# Side-chain changes in a nanobody against a DUF5615 domain-containing protein

The target is a bacterial DUF5615 domain-containing protein: MRLLADMHISPRTVRSLQARGHDVVRINEIMPVTSADEAIVTRAIQDDRVILPQDLRFSAILALAGGRSPSLISLRLSSSRIEFVDAILERVLSSIEQDVMAGAIVTVEDTRIRVRRPPVR

The starting nanobody, numbered sequentially like the target, is: EVQLLESGGGEVQPGGSLRLSCAASGFTLSDYNMHWYRQAPGKQREWVSTIGVSGYTAYAESVKGRFTISRDNAKNTLYLQMSSLRAEDTAVYYCARRDKSYGNTDVWGQGTLVTVKP

Predicted starting complex, target first:
């Protein structure tokens, strides 16, 4: 997957994902970390990257889109420990890849995955 | 087999309008994020607009409010409606399908020239 990782994603996690064949960069590698959320989303669209936000960071943009948003993978985990995050991402990314590419919004929690598919056309 | 074919370019006065079309064959256009890019002489190709699988649209800051991306799924065709054209919009315009998967296979059209006369 081509991913844009939020700053809460450890550089070690990014390197682990890269070692598994994902094309991953953190926000600070391509733009200022102080960039507005809309600018970050626009850059991800321009580069055709799926955002890995923590929690509800982009929720205002998603609310305005009315179900017609770019795909993203939202992390709503109880722990930010690197090995916990890495273990979850390692199990999850391959199983959700087709849904993400079809425009779905995926929320990853400690013990479950929620998939919201785009509206039927 | 997979092809994109742009049309609708031409010469126009500043403030004028054009509608570009991109006919897709060999795949279903609505299954992919679809993009418009442009390249002015001597410059790097730059992103213009995107319409996503979910139907979201996004625009480069330089064209917001002047350009509208759309698609007609029944005709398998992508559009770019350009209004309030300026000399800086002079470029070859390309439509593109960009693959997010591993083993990336991007598909580009041959381009259509838009010239905005001074």
């Amino acid at each position: 997957m081509r991913l844009l990782a939020d700053m809460h994603i450890s550089p070690r996690t990014v390197r682990s994902l890269q070692a598994r064949g994902h094309d991953v960069v953190r926000i600070n590698e391509i733009m200022p970390v102080t960039s507005a959320d809309e600018a970050i989303v626009t850059r991800a669209i321009q580069d055709d990257r799926v955002i890995l936000p923590q929690d509800l960071r982009f929720s205002a943009i998603l609310a305005l889109a009315g179900g017609r948003s770019p795909s993203l993978i939202s992390l709503r985990l109880s722990s930010s420990r690197i090995e916990f995050v890495d273990a979850i991402l390692e199990r999850v990314l391959s199983s959700i890849e087709q849904d993400v590419m079809a425009g779905a919004i995926v929320t990853v929690e400690d013990t479950r995955i929620r998939v919201r598919r785009p509206p039927v056309r | 087999e997979v092809q994109l074919l742009e049309s609708g370019g031409g010469e126009v006065q500043p403030g004028g309008s054009l509608r570009l079309s991109c006919a897709a064959s060999g795949f279903t256009l609505s299954d992919y994020n679809m993009h418009w890019y442009r390249q002015a002489p001597g410059k790097q190709r730059e992103w213009v607009s995107t319409i996503g699988v979910s139907g979201y649209t996004a625009y480069a800051e330089s064209v917001k409010g002047r350009f509208t991306i759309s698609r007609d799924n029944a005709k398998n065709t992508l559009y770019l409606q350009m209004s309030s054209l300026r000399a800086e919009d002079t470029a070859v315009y390309y439509c593109a399908r960009r693959d997010k998967s591993y083993g990336n296979t991007d598909v580009w059209g041959q381009g259509t020239l838009v010239t905005v006369k001074p």

All structures, and all gains or losses in binding described here, are computational estimates rather than measurements.

## The CDR3 tyrosine and binder positions 35 and 50

In trial 1, introducing T50I and Y102T is predicted to impair binding severely compared with the reference, meaning the best design so far, here the starting nanobody. In the reference, binder T50 rests against target I45, and binder Y102 against target G21 and H22. The variant cannot be placed reliably on the target, and neither change can be blamed separately.

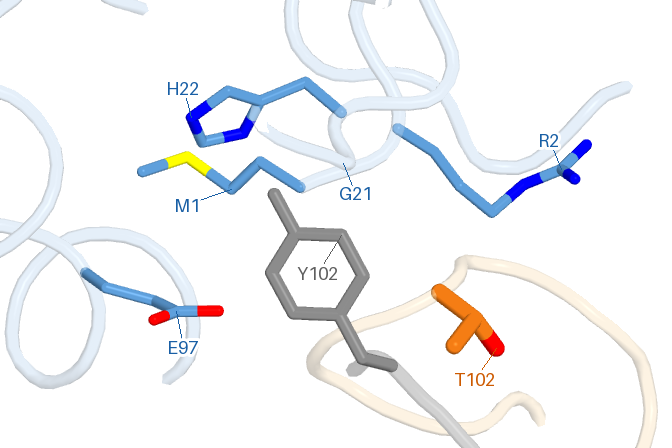
Y102T is overlaid on the reference pose near target M1, G21, H22 and E97, with the old side chain gray, the new one orange and target residues blue. The close-ups each come from a single predicted structure, whose polar contacts are dashed; the text goes by what most predictions agree on, which may be fewer bonds.

In trial 2, the computed effect of H35S and Y102N is to weaken binding greatly. Binder H35 originally touches target D48, and both changes replace a contacting ring with a smaller polar group. Lost packing is a plausible cause, although the variant yields no dependable complex in which to check this.

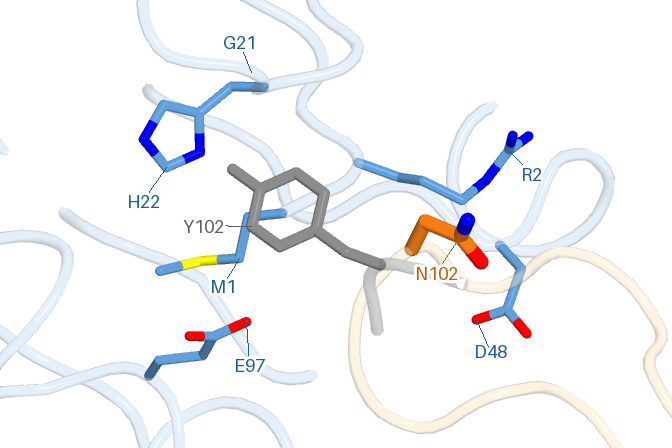
Y102N is superimposed on the reference pose beside target G21, H22 and D48.

## CDR2 along target I45 and the R68–P70 loop

Relative to the reference, S54R in trial 3 makes the nanobody a much poorer predicted binder. The serine lies against target R68 and P118 and hydrogen-bonds to the backbone of target S69. Arginine may be unable to reproduce that short-range bond, but its own contacts are unresolved, leaving the cause open.

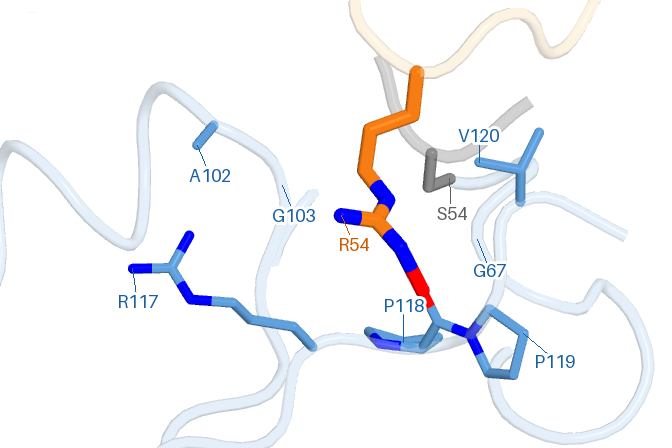
S54R is shown among target G67, A102, G103 and R117 to V120.

When introduced together in trial 4, V53A, G55E and Y56H sharply impair modelled binding. In the reference, binder V53 meets target A102, binder G55 grazes target R68 and R121, and binder Y56 covers target I45, S69 and P70. No well-defined complex emerges. Reduced nonpolar surface at positions 53 and 56 may outweigh any attraction between glutamate and the target arginines.

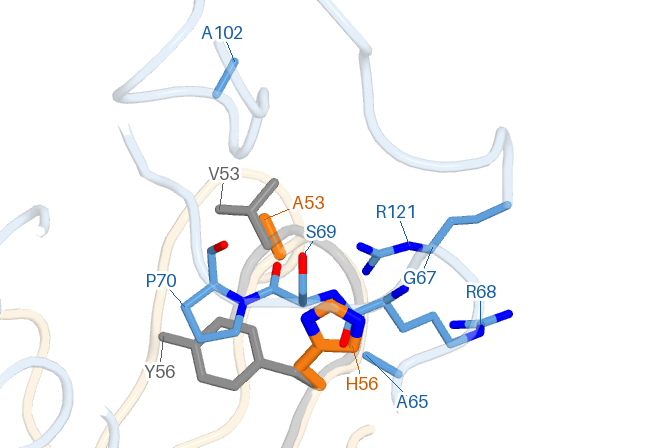
Y56H and V53A are overlaid on the reference pose near target R68, S69, P70 and A102.

What S54Y, G55E and Y56M do to predicted binding in trial 5 is weaken it substantially. They exchange a small hydrogen-bonding residue for a bulky ring, add charge at a flexible glycine, and remove the aromatic face that meets target I45 and P70. Any of these could explain why the variant has no reliable placement.

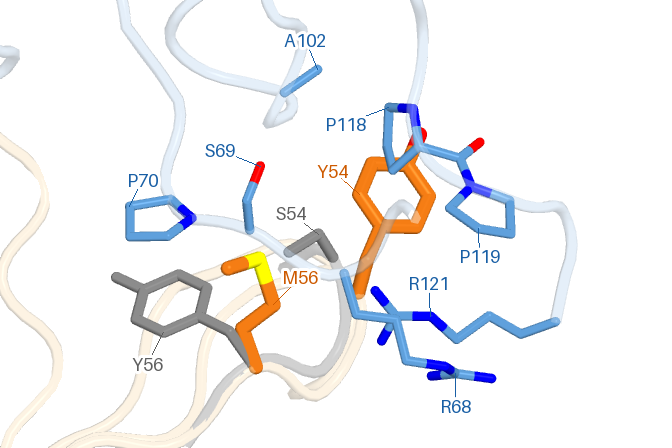
S54Y and Y56M are laid onto the reference pose beside target R68, P70 and P118.

Against the reference, A58V in trial 6 gives a far poorer computed binder. The alanine contacts target I45, which would ordinarily seem a suitable neighbour for valine, yet the variant's binding mode is uncertain. The contacts do not explain this result, and the starting design remains the reference.

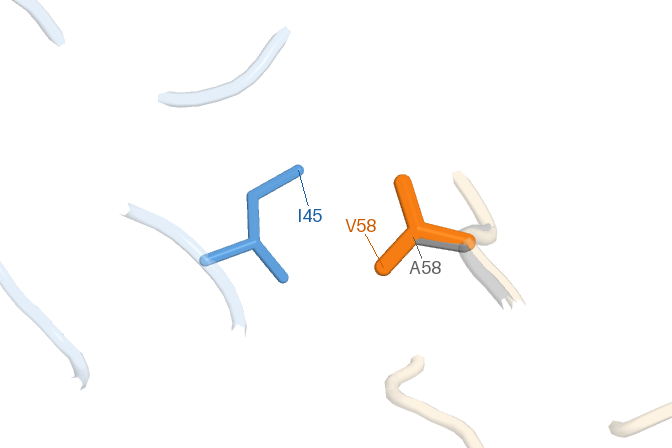
A58V is superimposed on the reference pose next to target I45.

## The CDR2 and CDR3 contact patches

Introduced in trial 7, G55R, Y56H and Y102F are predicted to impair binding heavily. G55R brings positive charge near target R68 and R121, while the other changes alter tyrosines on two separate target patches. Repulsion and altered packing are both possible, but no trustworthy complex is available to distinguish them.

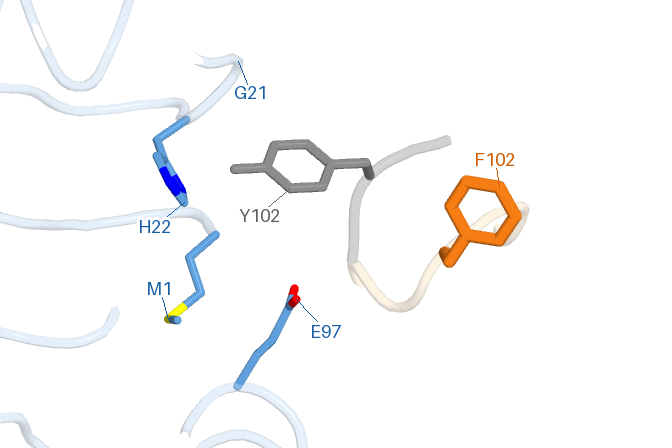
Y102F, from the triple variant, is overlaid on the reference pose near target M1, G21, H22 and E97.

In trial 8, the expected effect of Y102F alone is a large weakening of binding. Phenylalanine retains the ring that meets target G21 and H22, yet the nanobody no longer docks convincingly. This suggests that the tyrosine hydroxyl matters, although the reference contacts identify no hydrogen-bond partner for it. Losing this tyrosine may therefore also contribute to trials 1, 2 and 7.

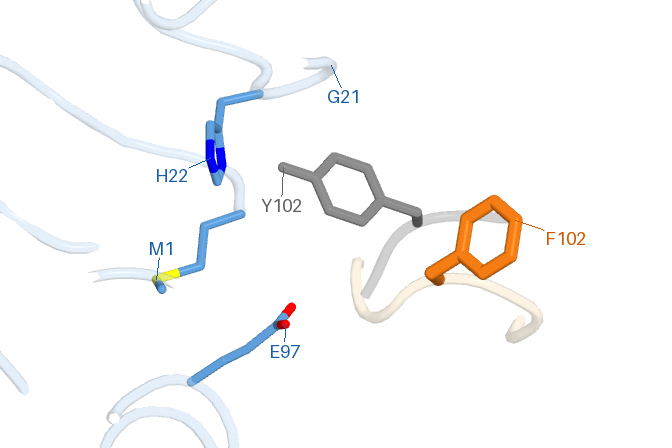
The single change Y102F is laid onto the reference pose beside target M1, G21, H22 and E97.

Relative to the reference, S101V and D106Y in trial 9 make the nanobody a better predicted binder, and both are carried forward. Binder V101 gives up the serine's contact with target M101, while binder Y106 lightly brushes target Q46 and D48, where the aspartate has no persistent contact.

Elsewhere, binder R98 gains a salt bridge to target D48 and packing against target R2, and binder Y56 reaches target R68. Binder K100 leaves target D48, and binder Y102 leaves target G21. Removing a negative charge near target D48 may help CDR3 settle, but neither change is tested alone.

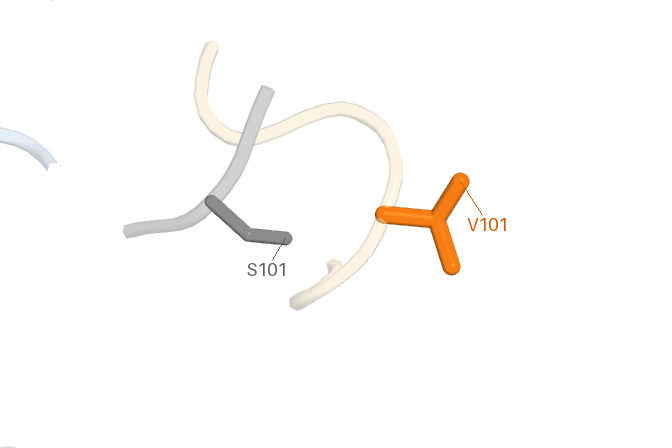
S101V is shown with the old binder laid onto the new pose and no target residue close enough to draw.

## The target's T42–Q46 helix and flanking loops

When introduced into this new reference in trial 10, A58V improves predicted binding and is retained. Valine keeps the contact with target I45 and adds target T42, while binder Y56 gains target V41. The extra methyl groups plausibly extend nonpolar packing along the helix. Since the same change is strongly unfavorable in trial 6, its benefit appears to depend on the altered CDR3.

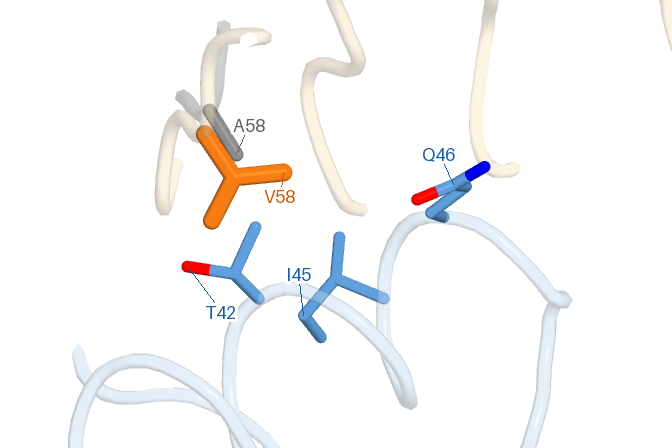
A58V is shown against target T42, I45 and Q46.

What V53I and S54P do to modelled binding in trial 11 is weaken it greatly. In the reference, binder V53 contacts target A102 and G103, binder S54 hydrogen-bonds to the backbone of target R68 and S69, and both bond through their own backbones to target R121.

In the variant, binder I53 instead makes backbone-to-backbone bonds with target R68 and S69, and binder P54 sits against target G66 and G67. Binder V101 gains target M101, but binder W47 loses target T42, and binder Y56 loses target S69 and P70. CDR2 appears to shift, perhaps because proline restricts the backbone and lacks the serine hydroxyl, although isoleucine may contribute.

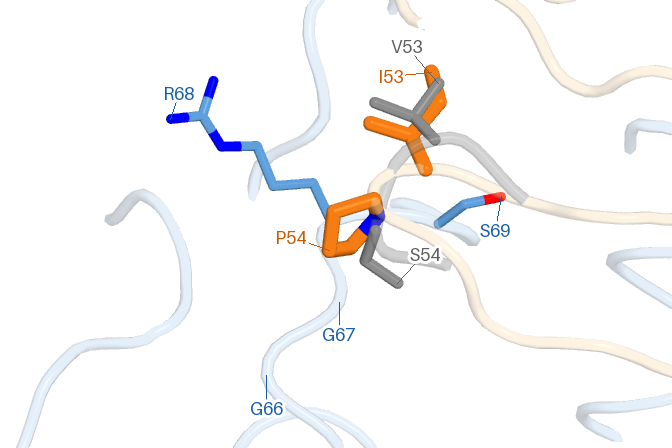
S54P and V53I appear beside target G66 to S69, with the old binder laid onto the new pose.

## Target D48 and the adjoining helix

Compared with the reference, V58A, R98N and Y106F in trial 12 produce a much poorer predicted binder. Binder R98, though close to the like-charged target R2, forms a salt bridge with target D48 and a hydrogen bond to the backbone of target D47. Neutral asparagine cannot supply that bridge. The variant, which has no settled placement, also loses the favorable valine and a hydroxyl near target D48, so responsibility may be shared.

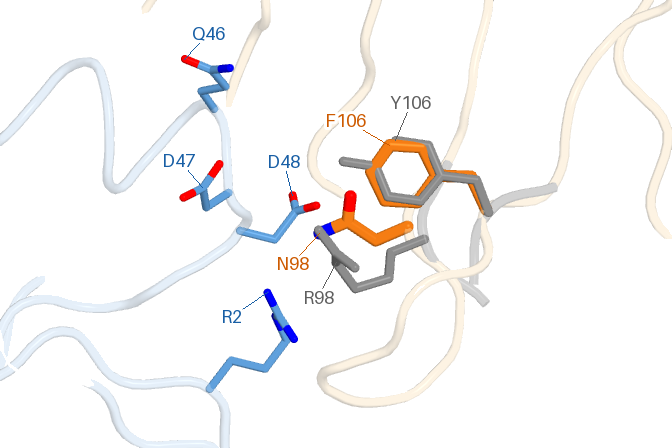
R98N and Y106F are overlaid on the reference pose near target R2, Q46, D47 and D48.

Introducing N33R, Y56R and V58A in trial 13 severely impairs computed binding. Binder N33 hydrogen-bonds to target D48 in the reference, and binder Y56 lies among target V41, A65, R68, S69 and P70. The new contacts cannot be assigned. Arginine probably suits the largely nonpolar site of Y56 poorly, and any attraction of binder R33 to target D48 fails to rescue the combination.

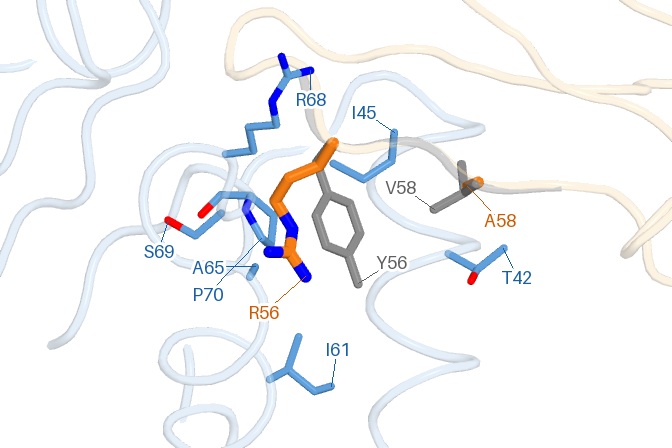
Y56R and V58A are superimposed on the reference pose among target T42, I45, I61, A65 and P70.

## The CDR2 tip between target R68 and P118

In trial 14, the predicted effect of S54D, G55H and Y59G is a steep loss of binding. Aspartate cannot ordinarily donate a hydrogen bond as serine can, which may matter beside the backbone of target R68 and S69. Binder G55 only skims target R68 and R121, and binder Y59 target T42, so their replacement might act through backbone shape. Without a reliable complex, both ideas remain tentative.

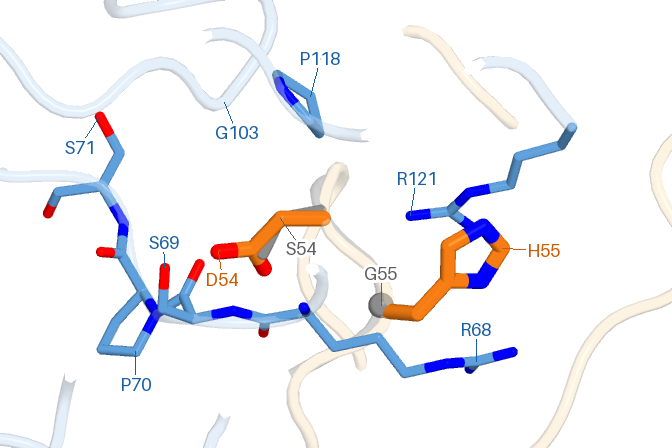
S54D and G55H are laid onto the reference pose near target R68, S69, P118 and R121.

Relative to the reference, S54R, V101S and T105N in trial 15 yield a better modelled binder, which becomes the new reference. Binder R54 trades the serine's bonds for hydrogen bonds to the backbone of target G67 and P118, and rests against target R68 and G103. Binder S101 grazes target R2, whereas position 105 still has no lasting contact.

Binder Y102 regains target G21, and the backbone of binder G103 bonds to target D23, while binder Y56 loses packing against target R68 and S69. Arginine's reach across two target loops may help, but trial 3 indicates that any benefit depends on the surrounding sequence.

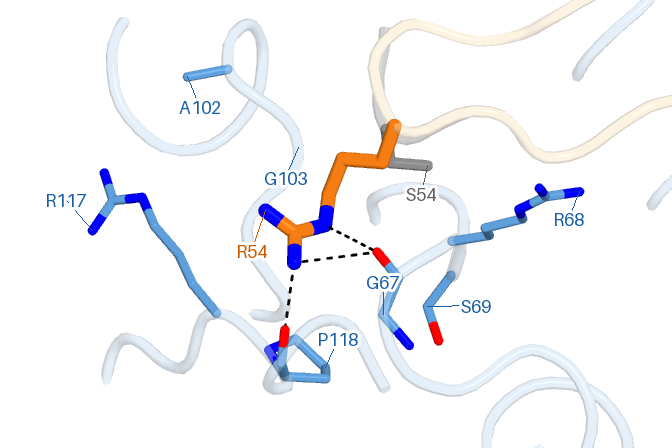
S54R is shown among target G67, R68, G103 and P118.

When introduced in trial 16, N33F, G55A and Y56R are expected to impair binding greatly, and they are not retained. Phenylalanine cannot replace the asparagine's hydrogen bond to target D48, and alanine restricts a glycine position beside target R68. Arginine brings charge where the tyrosine meets target V41, I45, I61, A65 and P70, all nonpolar. Each is a possible cause, as the variant has no dependable binding mode.

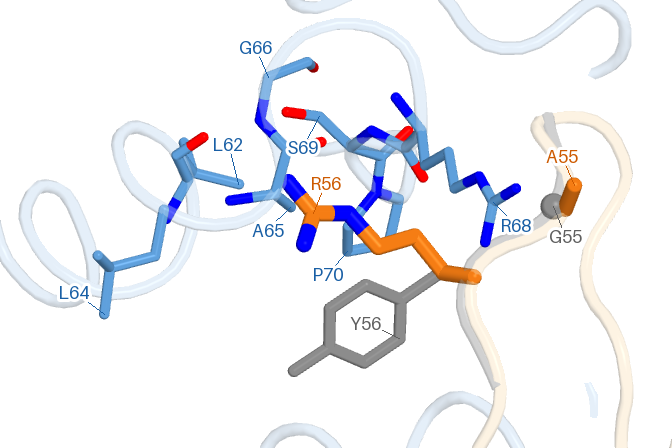
Y56R and G55A are overlaid on the reference pose beside target A65, R68, S69 and P70.

## The interface as a whole

The best design, from trial 15, carries S54R, A58V, T105N and D106Y, with position 101 restored to serine. It is predicted to bind far better than the starting nanobody, and its interface is modelled with confidence.

Its sequence is: EVQLLESGGGEVQPGGSLRLSCAASGFTLSDYNMHWYRQAPGKQREWVSTIGVRGYTVYAESVKGRFTISRDNAKNTLYLQMSSLRAEDTAVYYCARRDKSYGNNYVWGQGTLVTVKP

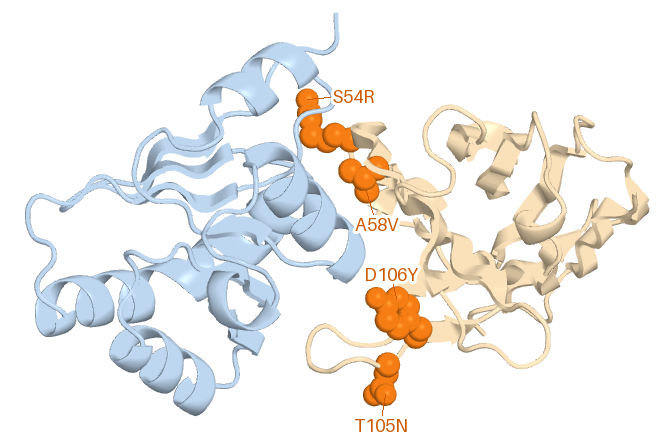
The final complex shows the target in pale blue and the binder in pale orange, with side chains that differ from the start as orange spheres.

The predictions favor a nonpolar centre around target I45. Binder Y56 supplies a broad aromatic surface there, supported along the helix by binder W47, T50 and a compact, branched V58. Nearby, binder V53 covers target A102, and position 54 suits a hydrogen-bond donor that reaches the target backbone: serine initially, and arginine in the final context.

Around target D48, the predictions favor polar donors at binder N33, H35 and Y106, with the positive R98 alongside. At target G21 and H22 they favor tyrosine at binder position 102, including its hydroxyl, while the backbone of binder G103 bonds to target R2 and D23.

They disfavor replacing binder Y102 and, on evidence from combined changes only, replacing binder N33, G55, Y56 or R98, or placing proline, aspartate or tyrosine at position 54. Finally, they favor A58V and S54R only in the company of other changes, so a substitution that fares poorly in one background can merit another trial once the interface has shifted.